# Nanobody variants against a Treponema HAD family phosphatase

The target was a HAD family phosphatase from Treponema sp.

Target sequence: MILSSNIKAVVFDMDGVLFDSERISRMVWIQAGAEYHLADVEEAERCVIGRSFADTCQFLKERYGPTFPAVEFRTRCSQLFHEYTDAHGMPLMPLAKETLLYLFNKKIPLALASSTRRLVVDKELAEADFTHFFKVTVCGDEVEHSKPNPDIYIEACKKLGFNPEDCIAVEDSPNGIRSAYNAGMKAVMIPDQVQPDEKLKTLLYKCYSSLAELKELF

Starting nanobody, numbered sequentially along the chain: QVQLVETGGGLVQPGGSLRLSCTASGFKRKFVQIHWVRQAPGKGLEWLSGIVPAKTRLFYADSVKGRFTISRDNAKNTLYLQMNSLQPDDTAVYFCAKWSIRQQYMNHQYWGQGTQVTVSS

Computed backbone of the complex, before any changes:
């Protein structure tokens, strides 16, 4: 049973929603952390999700000391990440393909709104054979202000040709939810690494445990 | 120490063909994922094609699918881009690139110098 008949389009975040990139990041941090004899490296990785290289290095010096070789450690994580993805490709989140196919076959307009650069988005969608599902893609290097600012979601809805209040956004992160909410969209969260706190819950249209549950809205 | 060198660019008439080569050196791993990218005058970078060595899977942007073919000669450590049915809007500088593409991993990008392809009457 459709709970909302006014939903005209879906805008997906990429990482943590379609691609399971954080699982690989955590795996390589555990491996590099063991090489560098670091305590609590999984917690450190969670603290830096979504941060730049420079911000991550600053965090590592704050966590592990100002003489910690943060750049070398972070570079090692990058090396391990690329070795994995070169060998295996980027893993998908559970039910990502099935959910996109379902919505596509129901003729629901789909867009992607990713903080990742255009060059990366185009390559990764092609590798996953996801390019044809999306009528619109908006990438991080194409907007002035990053999440939690609404810029990327406003632009996605504009290019789709719909008012934001008629669209849902599918996100895994608090900053992504705030971005979608600030754009005036129906924010749907599917938590990956971070669960919503009490304040964030007041911004949510829905919170699901799985992408497949999106089918309930259509 | 890591180097990527593109060759094979030039002037070609519409409908013509060119074969680009990218020679890689200095990588510790024998097989790395390398991509073809182009930049048309006044435009941003466009990803065209890549190859995943372990699975021999080939990937193409929709703009070139069916016209361009990527291949690799592992003995020569060389990547090729066969470009057929060239059109004026294929005019660009063509690069081969090895890069880590996640925002948090941007420091591992290696690019060639580029080779110019011009398609005109």

All structures and outcomes here were computed, not measured, and real binding may differ.

1. In terms of predicted binding, R57W was a step backward from the parent, here the starting nanobody. Binder Arg57, in CDR2, had only grazed target Glu127. With tryptophan in its place the complex could not be modelled reliably, so no contacts were available to explain the loss. Arg57 was kept.

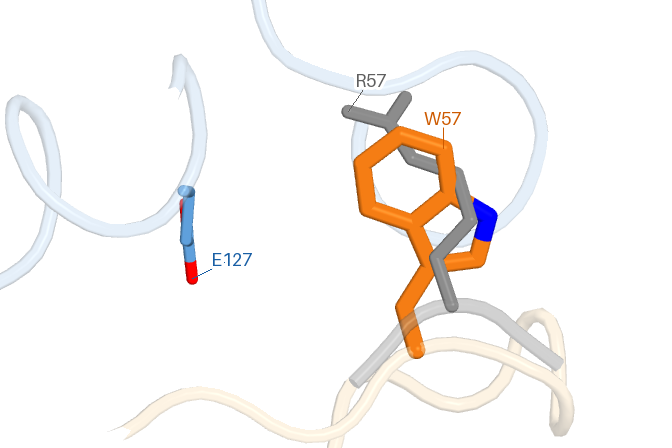
R57W near target Glu127, with the old side chain in gray, the new one in orange and the target residue in blue. In every panel, a dashed line is a polar contact in that particular model; the text goes by what most predictions agree on, which may be fewer bonds.

2. The binder was changed by V52R, and a large enhancement in predicted binding followed. Val52 in CDR2 had made only slight contact with target Asp86, whereas arginine formed a salt bridge with target Glu127. Its length and positive charge probably suited this acidic patch. Elsewhere, binder Gln33 and Ser100 gained backbone hydrogen bonds to target Asp86 and Arg117, respectively, and binder Trp99 settled against target Val120. This variant became the parent.

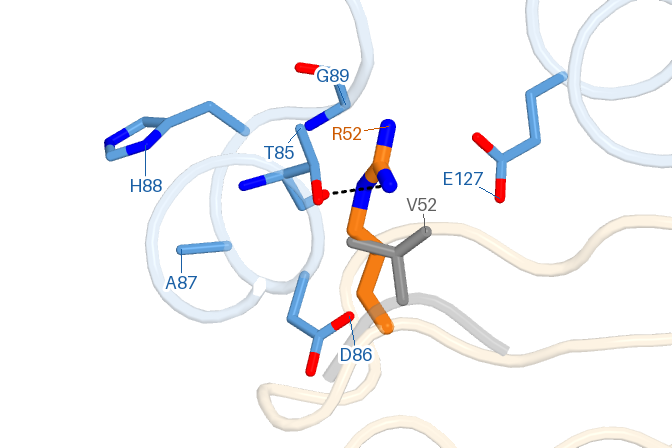
V52R with target Asp86, His88, Glu127 and nearby residues.

3. The Q33K variant was assessed next, and its modelled binding was far weaker than the parent's. Gln33 in CDR1 had hydrogen bonded to target Glu127 and made a backbone hydrogen bond with target Asp86. Lysine still lay against Asp86 and formed a salt bridge with Glu127, but it lost the backbone bond and came close to target Lys123. Repulsion between the two lysines may have outweighed the new bridge. Gln33 stayed.

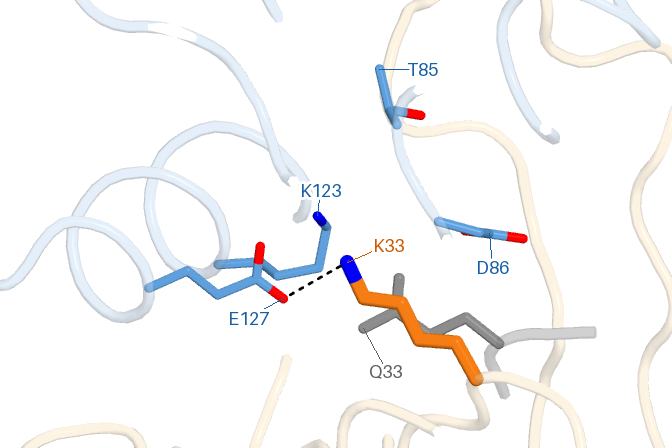
Q33K with target Thr85, Asp86, Lys123 and Glu127.

4. If tested, Q103F was expected to come out behind the parent. Gln103 in CDR3 had no consistent partner on the target, and phenylalanine found one in target Arg74. Although other packing also appeared, binder Gln33 lost its backbone bond to target Asp86, binder Pro53 left that same residue, and binder Trp99 left target Val120. These losses apparently cost more than the ring supplied, and the substitution was dropped.

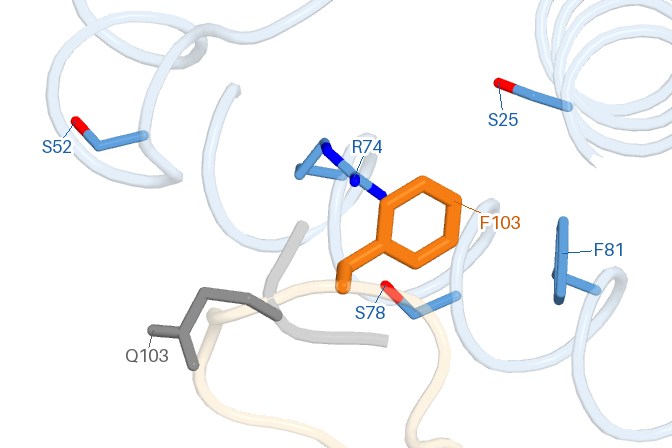
Q103F with target residues including Arg74, Ser78 and Phe81.

5. For computed binding, Y105G was a setback relative to the parent. Tyr105 in CDR3 had hydrogen bonded to target Ser25 and Trp29 while nestling against target Val28, Arg74, Cys77, Ser78 and Phe81. Glycine merely brushed target Arg117. With no side chain, it could replace neither the ring's broad packing surface nor its polar hydroxyl, which was the likely cause of the decline. Tyr105 was retained.

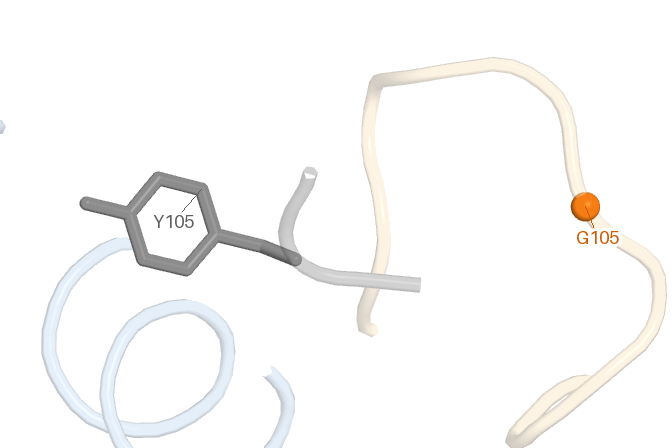
Y105G, with the old binder laid onto the new pose.

6. The substitution S100T was made, and predicted binding was impaired. Ser100 in CDR3 had made a backbone hydrogen bond to target Arg117. Threonine instead hydrogen bonded to target His82 and rested against it. The contacts alone did not show why this exchange was unfavorable, though the extra methyl group may have restricted how the loop could sit. The parent was unchanged.

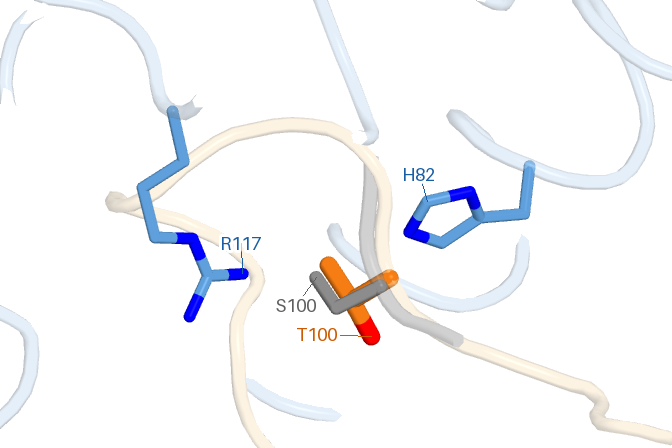
S100T with target His82 and Arg117.

7. For the R52N variant, computed binding was much weaker than the parent's. The salt bridge from binder Arg52 to target Glu127 disappeared, and asparagine only skimmed target Asp86, much as valine had. Binder Pro53 also lost its contact with Asp86, and binder Tyr105 its hydrogen bond to target Trp29. Together with V52R, this suggested that position 52 needed reach and positive charge, with polarity alone being insufficient. Arg52 remained.

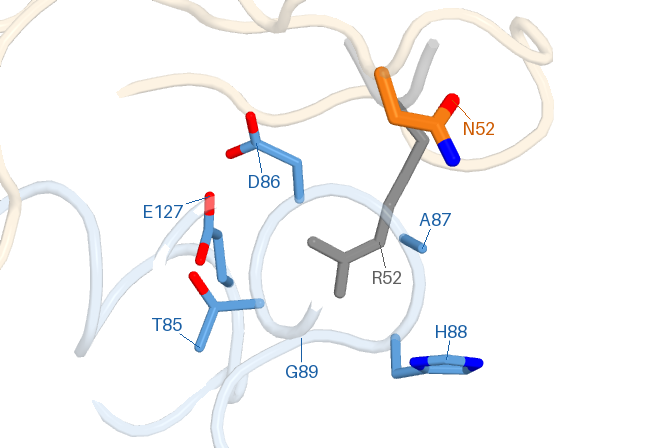
R52N with target Thr85 through Gly89 and Glu127.

8. In a test, R29I would be expected to trail the parent. Arg29 in CDR1 had lain against target Glu83, while isoleucine made no lasting contact. The shorter, nonpolar side chain was presumably a poor match for this acidic stretch of helix. CDR3 also lost contacts, including that between binder Ile101 and target His82. The substitution was not carried forward.

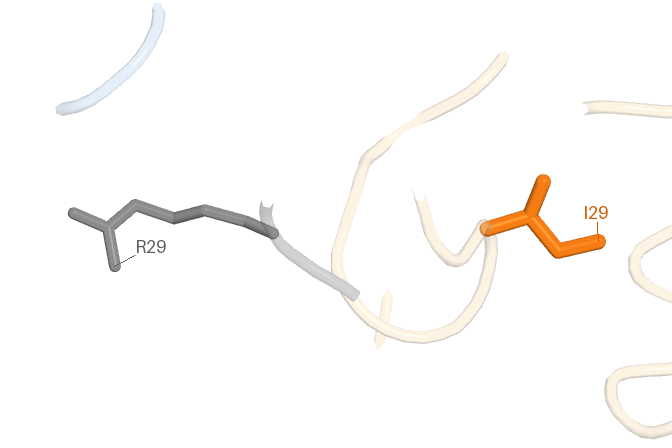
R29I, with the old binder superimposed on the new pose.

9. In terms of predicted binding, M106R was an improvement over the parent. Met106 in CDR3 had scarcely reached target Ser78, whereas Arg106 made a backbone hydrogen bond with it. No salt bridge appeared, so the benefit may have come from better seating of the loop against the helix rather than from charge pairing. The variant, now V52R/M106R, became the parent.

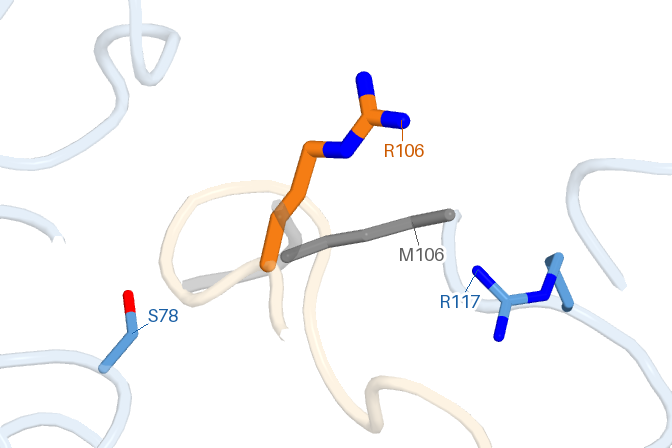
M106R with target Ser78 and Arg117.

10. The new parent was changed by Q103F, and the predicted result was a large impairment of binding. Binder Gln103 again had no stable contact, and this time phenylalanine only grazed target Thr75. The nanobody shifted on the target, bringing binder Gln104 against target Phe53. Binder Arg29 lost both its packing with target Glu83 and its salt bridge to target Asp86, and binder Gln33 lost its backbone bond to Asp86. In both backgrounds, then, the bulky ring seemed to disturb the hold on Asp86. Gln103 was kept.

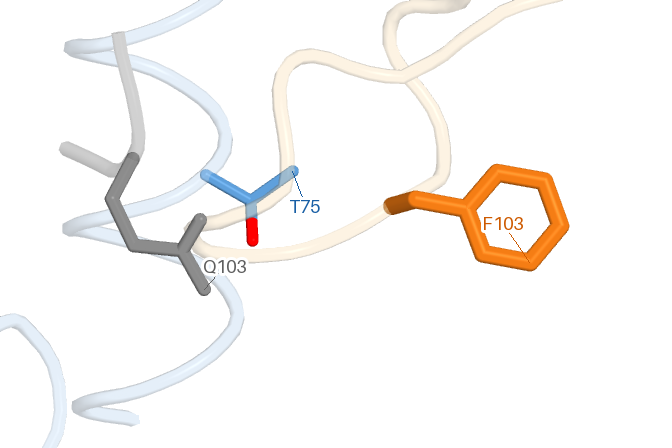
Q103F near target Thr75, with the old binder laid onto the new pose.

11. When the I101W variant was assessed, its modelled binding was weaker than the parent's. Ile101 in CDR3 had fitted against target Phe81, His82 and Thr85, with a backbone hydrogen bond to His82. Tryptophan kept Thr85 but exchanged the others for target Met90 and Lys123. The indole was probably too large for the spot beside Phe81 and His82. The variant was set aside.

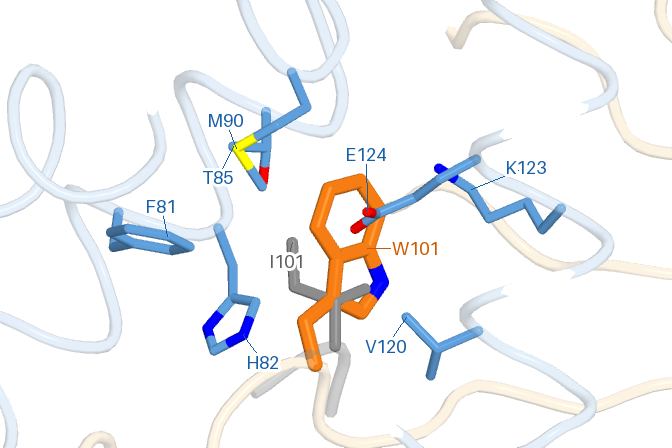
I101W with target residues including Phe81, His82, Thr85, Met90 and Lys123.

12. If tested, S100N was expected to fall far behind the parent. Like threonine at this binder position, asparagine traded the backbone bond with target Arg117 for contact with target His82, here through packing and a backbone hydrogen bond. Neighboring binder Ile101 came away from target Phe81 and Thr85, and binder Arg29 lost its salt bridge to target Asp86. Both replacements suggested that a side chain larger than serine fitted poorly here, and Ser100 stayed.

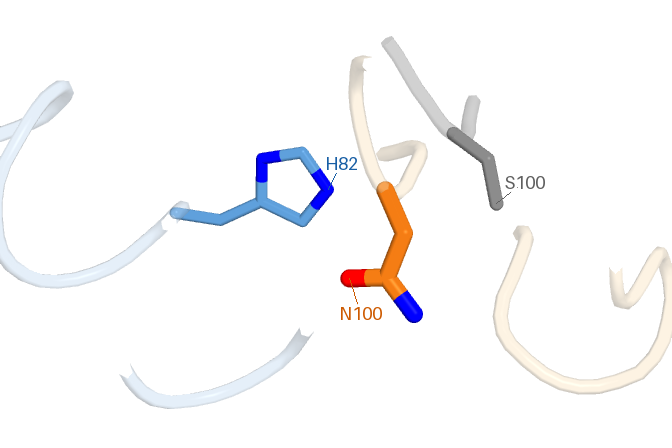
S100N beside target His82.

13. For modelled binding, P53T was a long step backward from the parent. Pro53 in CDR2 had rested on target Asp86, but threonine held no steady contact. Binder Gln33 and Arg52 both lost their bonds to target Glu127, and binder Lys98 lost its salbridge partner, Asp86. Proline's rigid ring may have held CDR2 in a shape that supported this whole polar network. Pro53 was retained.

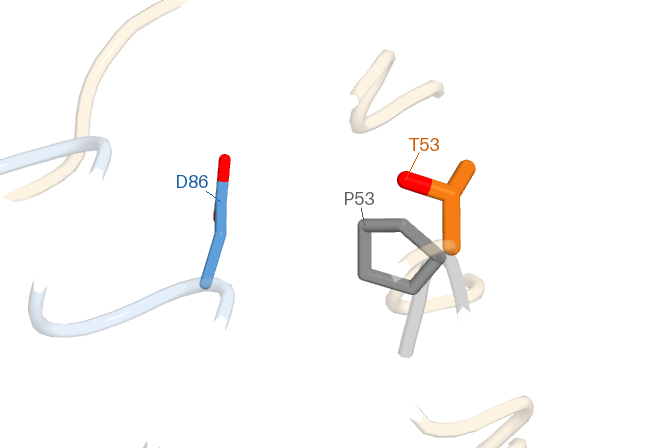
P53T beside target Asp86.

14. The binder received Y105M, and a severe drop in predicted binding followed. Of the target residues that had surrounded binder Tyr105, methionine touched only Phe81, and the hydrogen bonds to target Ser25 and Trp29 were gone. Binder Arg29 also lost its salt bridge to target Asp86. Taken with Y105G, this implied that a flexible hydrophobic chain was not enough, and that the site favored a broad ring with a polar tip. The parent stood.

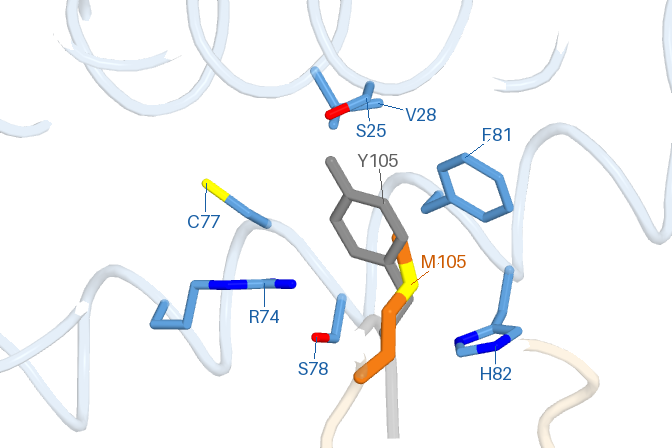
Y105M with target Ser25, Arg74, Phe81 and nearby residues.

15. The I101P variant was assessed, and its predicted binding was stronger than the parent's. Proline preserved isoleucine's packing against target Phe81, His82 and Thr85, most of which tryptophan had given up. The position's backbone hydrogen bond to His82 was lost, but binder Ser100 gained a hydrogen bond to that histidine. The compact ring plausibly stiffened CDR3 while still fitting the helix surface. This substitution was carried forward.

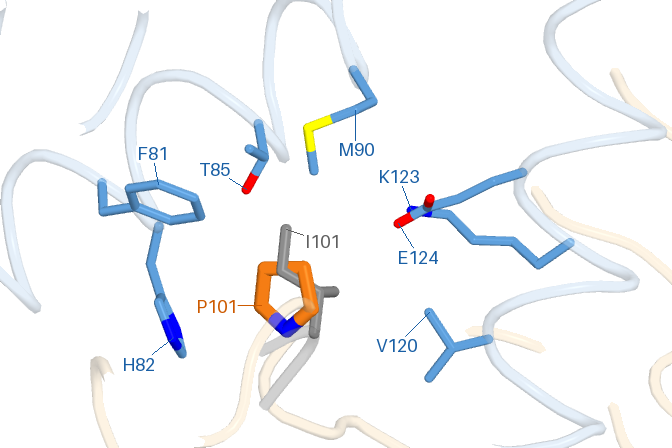
I101P with target residues including Phe81, His82 and Thr85.

The best design overall was V52R/I101P/M106R. It was predicted to bind far better than the starting nanobody, and its interface was modelled with confidence.

Final sequence: QVQLVETGGGLVQPGGSLRLSCTASGFKRKFVQIHWVRQAPGKGLEWLSGIRPAKTRLFYADSVKGRFTISRDNAKNTLYLQMNSLQPDDTAVYFCAKWSPRQQYRNHQYWGQGTQVTVSS

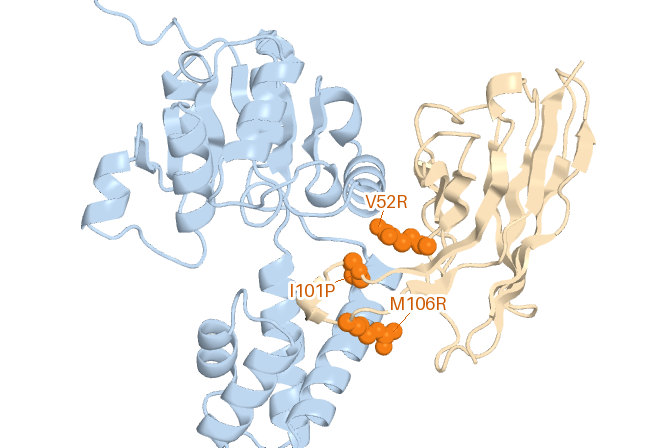
The whole final complex, with the target in pale blue, the binder in pale orange and the side chains of V52R/I101P/M106R as orange spheres.

The predictions favored a binder that met the target's acidic Glu83, Asp86 and Glu127 with long, positive side chains at Arg29, Arg52 and Lys98, supported by neutral Gln33 and rigid Pro53. Along the target helix from Arg74 to Thr85, they favored a small serine at binder position 100, a compact proline at 101, tyrosine at 105 and arginine at 106. Binder Arg102 formed salt bridges with target Asp15 and Glu124, while binder Val37, Leu45, Trp99 and Trp111 gathered around target Leu119, though none of these was varied.

The predictions argued against positive charge at binder position 33, next to target Lys123, and against shorter, uncharged residues at 29 or 52. They also disfavored enlarging Ser100, replacing Pro53 or Tyr105, and adding bulky aromatics at 57, 101 or 103. New contacts did not compensate when the existing hold on target Asp86 was loosened.